# Antibody substitutions against a stress-response A/B barrel protein

The target is a stress-response A/B barrel domain-containing protein from Porphyromonadaceae, possibly a single domain of it: MLRHIVLFALDGFPTPGDKQRHLLRIKTSLEVLPQEINVLNSLSVRLNVNHEEEYDFLLEAEFNCEDCLKAYQDHPLHQRVIEDFVKPYLKSRACVDYIL

The starting binder is an antibody Fv: VH: EVQLVESGGGLVQPGGSLRLSCAASEFTIEKYAMSWVRQAPGKGLEWVSVIDKIGDTEYADSVKGRFTISRDSSKNTLYLQMNSLRAEDTAVYYCARIGKSGELDYWGQGTLVTVSS VL: DIQMTQPPSPLFASVGDRVTITCRASQSILKYVAWYQQKPGKAPKLLIYKASTLQSGVPSRFSGSGSETEFTLTISSLQPDDFATYYCQQHLVTPLTFGQGTKVEIK

The site consists of target loop residues Asp11 to Thr15, Glu52 and Pro88 to Leu90, helical Pro16 to Asp18 and Arg21, and Lys91 on a strand. Numbering runs sequentially along each chain, without an antibody numbering scheme.

Every structure here, and every gain, loss or tie, is computed rather than measured. Each trial is compared with the parent sequence, the best design so far, and its substitutions are kept only if it comes out ahead.

## Trial 1: heavy-chain D52N and S101G, light-chain Y32N

What follows from changing CDR-H2, CDR-H3 and CDR-L1 together?

Prediction: The variant is expected to be a weaker binder. Heavy-chain Asn52 keeps the aspartate's hydrogen bond to target Tyr89 but loses its packing against that ring and Pro14. Light-chain Asn32 only grazes target Pro16, which the tyrosine packs against, while heavy-chain position 101 stays marginal. Lost packing is a plausible cause, though no one substitution can be blamed.

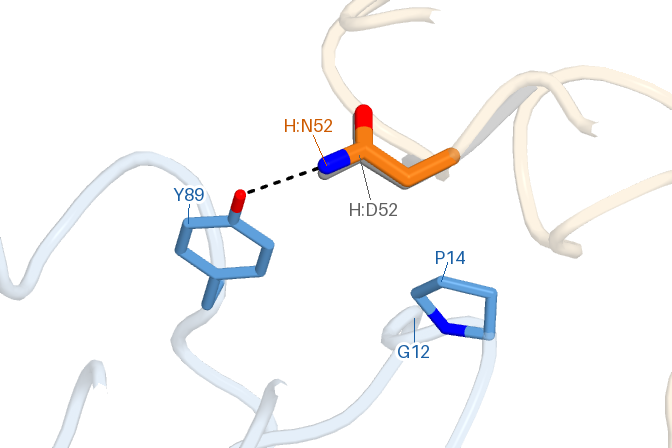
Heavy-chain D52N with target Gly12, Pro14 and Tyr89; close-ups show old side chains in gray, new ones in orange and target residues in blue. Throughout, dashed lines are the polar contacts of just the one model drawn; the discussion ignores those that don't recur across predictions.

## Trial 2: heavy-chain A33N

How does a larger, polar residue fare here in CDR-H1?

Prediction: It comes out behind. Like alanine, Asn33 packs against target Pro14, and it adds hydrogen bonds to the backbone of target Gly12 and Phe13. However, heavy-chain Lys53 loses its backbone bond to Gly12, and both it and heavy-chain Asp52 stop packing on target Tyr89. The extra bulk seems to unsettle CDR-H2, outweighing these new bonds and some added light-chain contacts.

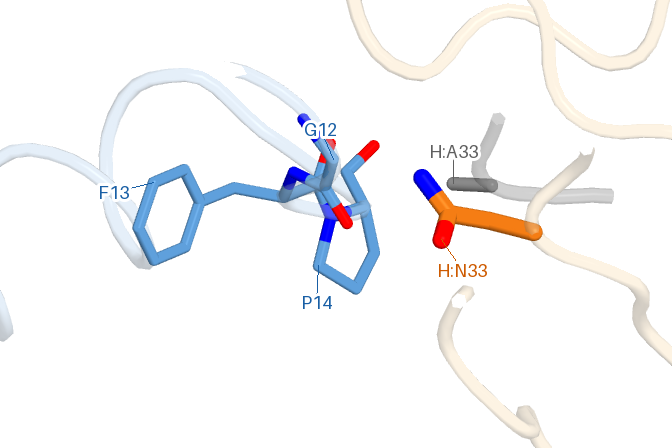
Heavy-chain A33N with target Gly12, Phe13 and Pro14.

## Trial 3: heavy-chain I98T, light-chain K50R

What do threonine in CDR-H3 and arginine in CDR-L2 do?

Prediction: The pair is predicted to impair binding. Heavy-chain Thr98 still rests against target Pro14, with less nonpolar surface than isoleucine. Light-chain Arg50 keeps lysine's charge but not its salt bridge to target Glu52. Either change could be responsible.

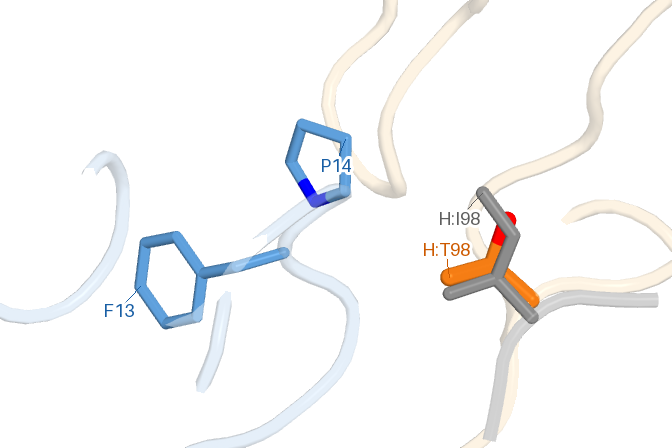
Heavy-chain I98T with target Phe13 and Pro14.

## Trial 4: heavy-chain K100E, light-chain V33A and V93D

What is the effect of two new acids and a smaller CDR-L1 residue?

Prediction: The set is predicted to improve binding and becomes the parent sequence. In CDR-H3, heavy-chain Glu100 turns a like-charge encounter with target Lys91 into a salt bridge. In CDR-L3, light-chain Asp93 replaces a scarcely engaged valine and pairs with target Arg21, although it also lies near the negative target Asp18. Light-chain position 33 has no steady contact either way. Better charge matching probably explains the gain.

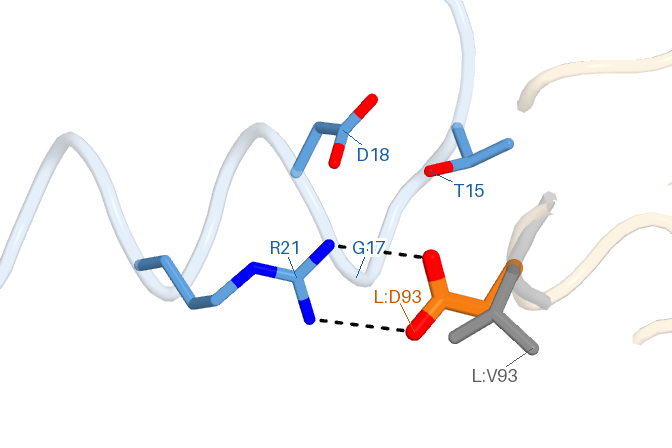
Light-chain V93D with target Thr15, Gly17, Asp18 and Arg21.

## Trial 5: heavy-chain E58K and I98N

How do a CDR-H2 charge reversal and a CDR-H3 asparagine fare?

Prediction: This design is expected to be a stronger binder, so both substitutions carry forward. Heavy-chain Glu58 sits near the like-charged target Asp18, whereas Lys58 forms a salt bridge with it, despite approaching target Arg21. Heavy-chain Asn98 trades packing on target Pro14 for a hydrogen bond to its backbone. Both changes make chemical sense, but their shares cannot be separated.

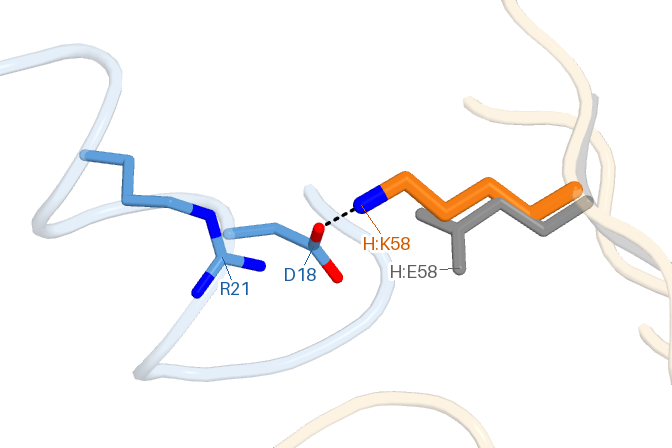
Heavy-chain E58K with target Asp18 and Arg21.

## Trial 6: heavy-chain A33Y and V50P, light-chain Y32F

What happens when three positions each receive a different ring?

Prediction: The combination is predicted to be severely damaging. In the parent sequence, heavy-chain Ala33 and Val50 pack against target Pro14, and light-chain Tyr32 against target Pro16. The variant has no reliable modelled placement, so its contacts are unknown. Tyrosine may crowd Pro14, or proline may distort the antibody's backbone.

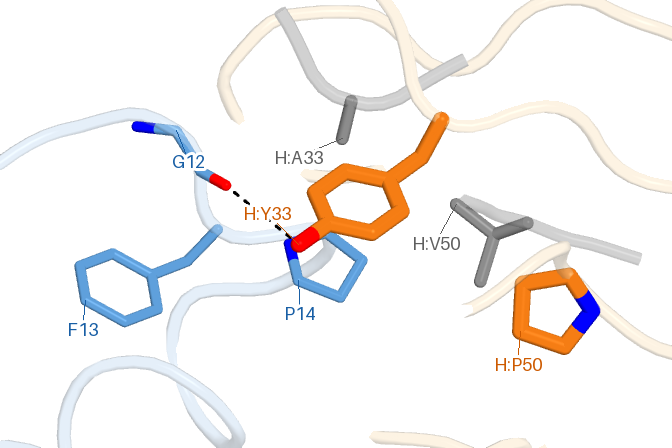
Heavy-chain A33Y and V50P with target Gly12, Phe13 and Pro14.

## Trial 7: heavy-chain D56Q

Does the charge at this CDR-H2 position matter?

Prediction: The substitution is predicted to be harmless, with no clear gain, and the parent sequence stays. Aspartate and glutamine both only brush target Tyr89, suggesting that this charge contributes little.

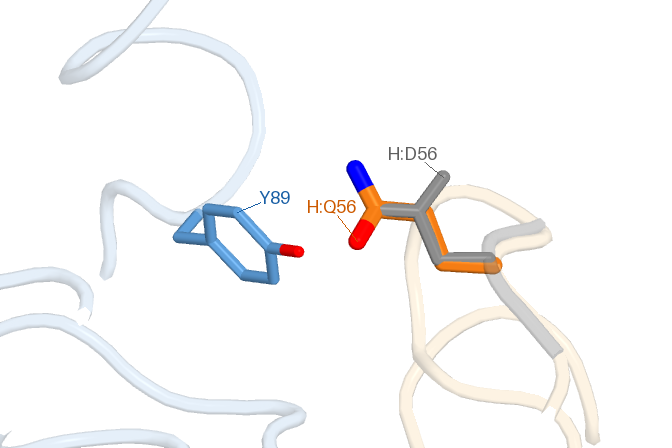
Heavy-chain D56Q with target Tyr89.

## Trial 8: light-chain H91F

How does phenylalanine compare with histidine in CDR-L3?

Prediction: It comes out behind. His91 only skims target Thr15 and Pro16, whereas Phe91 packs against Pro16. Aromatic rings often suit proline, so the contacts do not explain this loss.

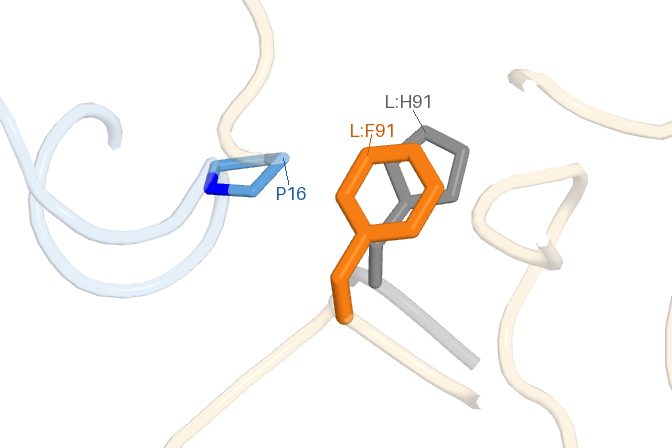
Light-chain H91F with target Pro16.

## Trial 9: heavy-chain A33T

What does a small, branched side chain do in CDR-H1?

Prediction: The variant is expected to be a much weaker binder. Thr33 still packs against target Pro14, but heavy-chain Lys53 and Asn98 lose their hydrogen bonds to the backbone of target Gly12 and Pro14, respectively. Light-chain Lys50 also parts from target Glu52. As with asparagine, exceeding alanine's size here appears to disturb the surrounding fit.

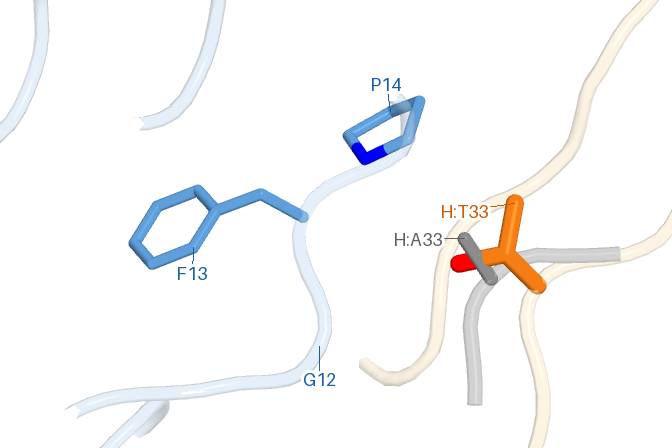
Heavy-chain A33T with target Gly12, Phe13 and Pro14.

## Trial 10: heavy-chain I54L, light-chain D93N

What comes of an isomer in CDR-H2 and an amide in CDR-L3?

Prediction: Together they are predicted to be harmful. Heavy-chain Leu54 packs against target Pro88 and Tyr89 as isoleucine does. Light-chain Asn93 reduces the salt bridge with target Arg21 to a hydrogen bond, a plausible cost. Elsewhere, heavy-chain Lys53 gains a bond to the target Leu90 backbone, and light-chain Lys50 loses its bridge to target Glu52.

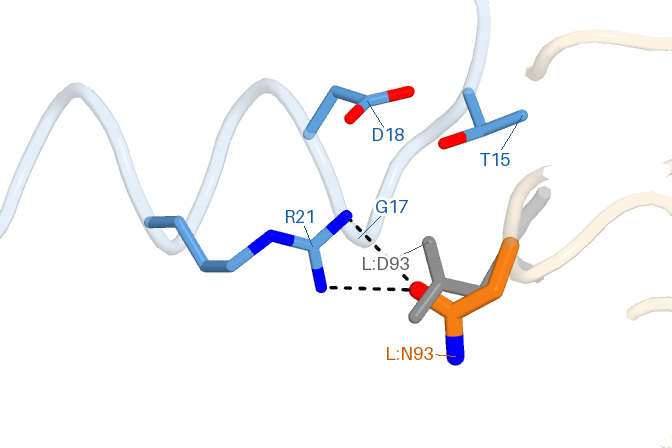
Light-chain D93N with target Thr15, Gly17, Asp18 and Arg21.

## Trial 11: heavy-chain G99H, light-chain Y32W and L92V

How do two larger residues and a smaller one fare?

Prediction: The set is predicted to impair binding. Light-chain Trp32 keeps the packing on target Pro16 and also reaches target His51. Light-chain Val92 preserves the backbone hydrogen bonds to target Thr15 and Gly17. Heavy-chain His99 loses glycine's faint contact with target Phe13. These contacts offer no clear cause, though CDR-H3 may need glycine's flexibility.

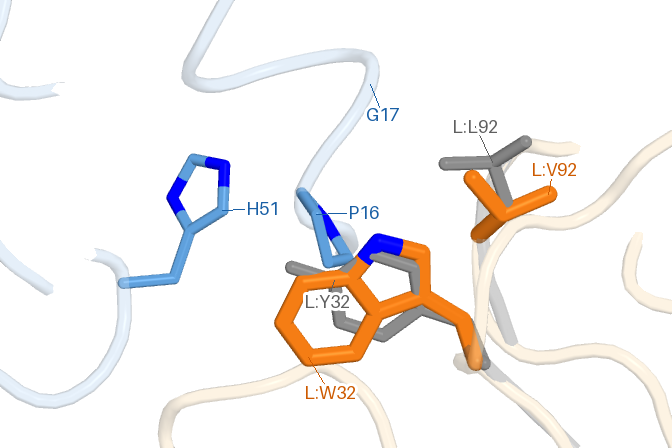
Light-chain L92V and Y32W with target Pro16, Gly17 and His51.

## Trial 12: heavy-chain D56G and E100L, light-chain L96K

What follows from removing two acids and adding a lysine?

Prediction: The variant falls far behind. Heavy-chain Leu100 packs against target Asp11 instead of bridging to Lys91, and heavy-chain Gly56 leaves target Tyr89. Light-chain Lys96, replacing a lightly engaged leucine, packs on target Thr15 and bonds to the Pro14 backbone. Meanwhile, heavy-chain Ala33 stops packing on target Pro14, and heavy-chain Asp52 on Tyr89. A long, charged side chain beside Pro14 may be disruptive, but its effect is not isolated.

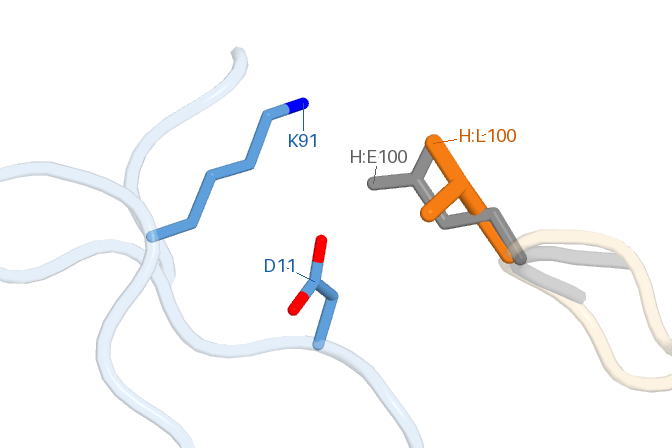
Heavy-chain E100L with target Asp11 and Lys91.

## Trial 13: heavy-chain I54A

What does shortening this CDR-H2 side chain do?

Prediction: The substitution is predicted to be advantageous and joins the parent sequence. Ala54 still packs against target Pro88 and Tyr89. Heavy-chain Lys53 gains a hydrogen bond to the target Leu90 backbone, while light-chain Lys50 loses its bridge to target Glu52. The same exchange accompanies leucine in trial 10, so it does not by itself account for the gain. A methyl group may simply fit this surface more comfortably.

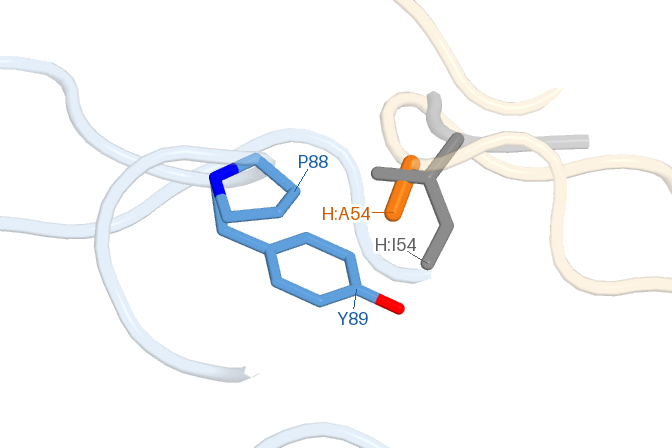
Heavy-chain I54A with target Pro88 and Tyr89.

## Trial 14: heavy-chain A33F, S101G and G102E

How does an aromatic CDR-H1 residue combine with two CDR-H3 changes?

Prediction: The design is expected to be a far weaker binder, and no trustworthy complex emerges. In the parent sequence, heavy-chain Ala33 packs against target Pro14, Ser101 grazes target Pro16, and Gly102 lies lightly along target Pro14 to Pro16. Either phenylalanine or glutamate could overfill this space.

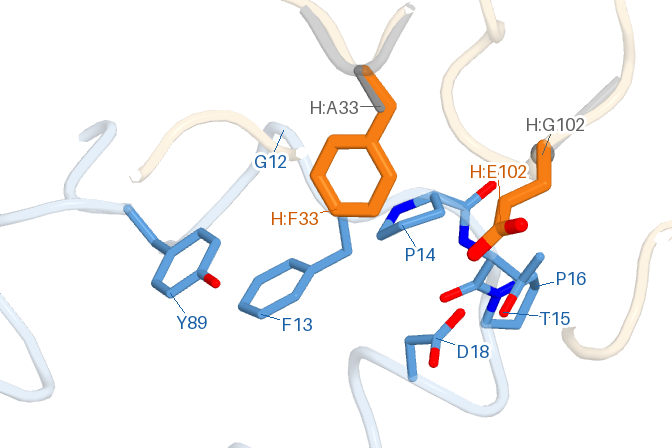
Heavy-chain A33F and G102E, laid onto the earlier design's pose, with target Gly12 to Pro16, Asp18 and Tyr89.

## Trial 15: heavy-chain D52E

What difference does one extra methylene make in CDR-H2?

Prediction: It is predicted to be harmful. Heavy-chain Glu52 still packs against target Pro14 and hydrogen-bonds to Tyr89, but no longer packs on that ring. Its longer reach also brings negative charge near target Asp18. These costs seem to outweigh added packing on Pro14 from heavy-chain Asn98 and light-chain Thr94.

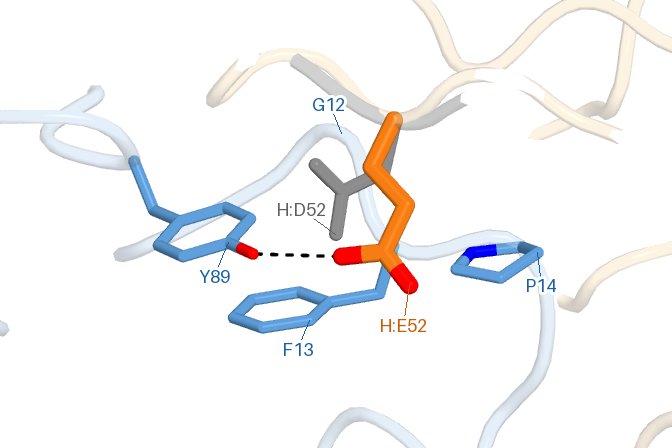
Heavy-chain D52E with target Gly12, Phe13, Pro14 and Tyr89.

## Trial 16: heavy-chain E100P and S101D, light-chain D93E

What results from altering CDR-H3 while lengthening a CDR-L3 acid?

Prediction: The set is predicted to be tolerated, roughly tying with the parent sequence, which is retained. Light-chain Glu93 keeps the salt bridge to target Arg21 and avoids Asp18. Heavy-chain Glu100 no longer has a steady target contact in this parent, and proline makes none either. Heavy-chain Asp101, like serine, only brushes target Pro16. Little changes at the interface, though opposing effects could cancel.

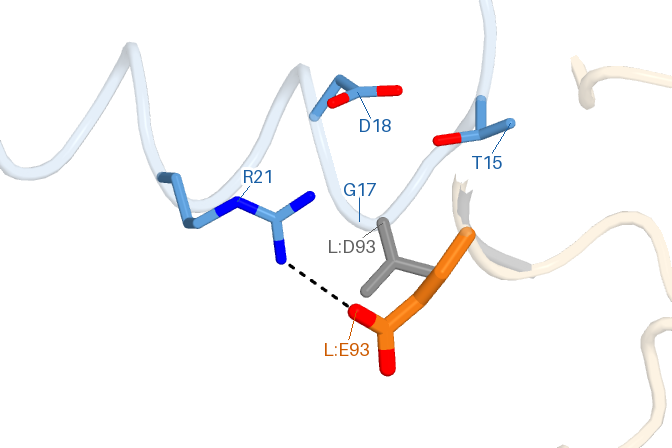
Light-chain D93E with target Thr15, Gly17, Asp18 and Arg21.

## Trial 17: heavy-chain D52Y and K58W, light-chain D93T

How do neutral residues fare in place of three charged ones?

Prediction: They come out far behind. Heavy-chain Tyr52 packs against target Phe13, Pro14, Asp18 and Tyr89, and its hydrogen bond moves from Tyr89 to Asp18. Heavy-chain Trp58 and light-chain Thr93 give up the salt bridges to target Asp18 and Arg21, and light-chain Leu92 loses its backbone bond to target Thr15. The added packing apparently cannot replace these polar contacts.

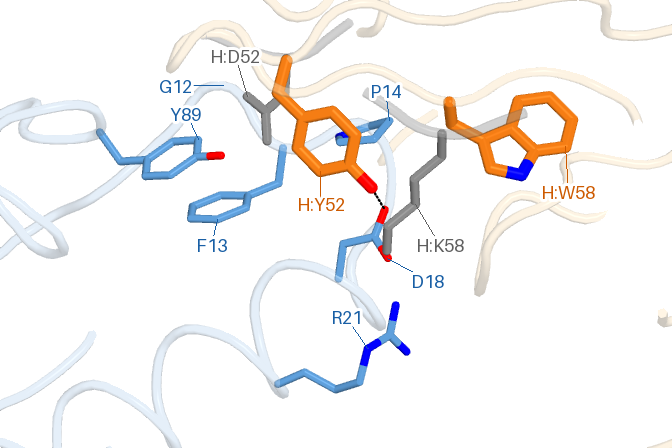
Heavy-chain D52Y and K58W with target Gly12, Phe13, Pro14, Asp18, Arg21 and Tyr89.

## The final design

The best design overall comes from trial 13: VH: EVQLVESGGGLVQPGGSLRLSCAASEFTIEKYAMSWVRQAPGKGLEWVSVIDKAGDTKYADSVKGRFTISRDSSKNTLYLQMNSLRAEDTAVYYCARNGESGELDYWGQGTLVTVSS VL: DIQMTQPPSPLFASVGDRVTITCRASQSILKYAAWYQQKPGKAPKLLIYKASTLQSGVPSRFSGSGSETEFTLTISSLQPDDFATYYCQQHLDTPLTFGQGTKVEIK

It carries heavy-chain I54A, E58K, I98N and K100E with light-chain V33A and V93D. Its interface is modelled with confidence, and it is expected to be a much stronger binder than the starting antibody.

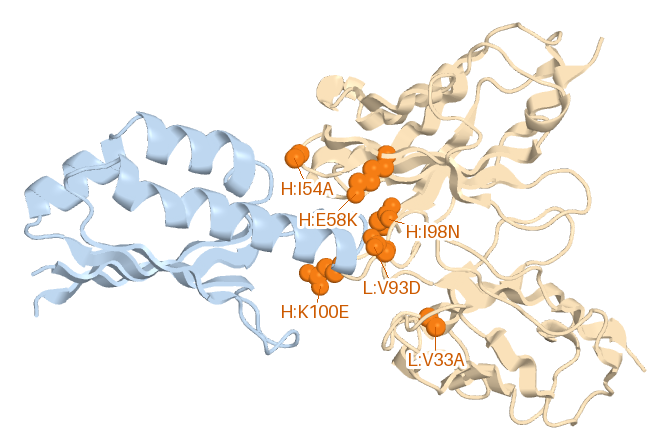
The whole final complex, with the target pale blue, the binder pale orange and side chains that differ from the start as orange spheres.

## What this target wants from a binder

The predictions favor a close, uncrowded fit around target Pro14, supplied by heavy-chain Ala33, Val50 and Asp52, with Asn98 bonding to its backbone. Position 33 appears to need a very small side chain, and position 52 a short acid that also engages target Tyr89. Alanine is preferred to isoleucine at heavy-chain position 54, against target Pro88 and Tyr89.

Heavy-chain Lys53, never substituted, pairs with target Asp11 and bonds to the backbone of Gly12 and Leu90. Light-chain Tyr32 covers target Pro16, while the light-chain Leu92 backbone holds target Thr15 and Gly17.

On the target helix, the favored designs match charges, with heavy-chain Lys58 facing Asp18 and an acid at light-chain position 93 facing Arg21, although neither is tested alone. Heavy-chain positions 56, 100 and 101 look more permissive, and the bridges to target Glu52 and Lys91 are absent from the final model.

The predictions argue against crowding target Pro14, giving up the helix salt bridges, or accepting a new contact that displaces existing backbone hydrogen bonds.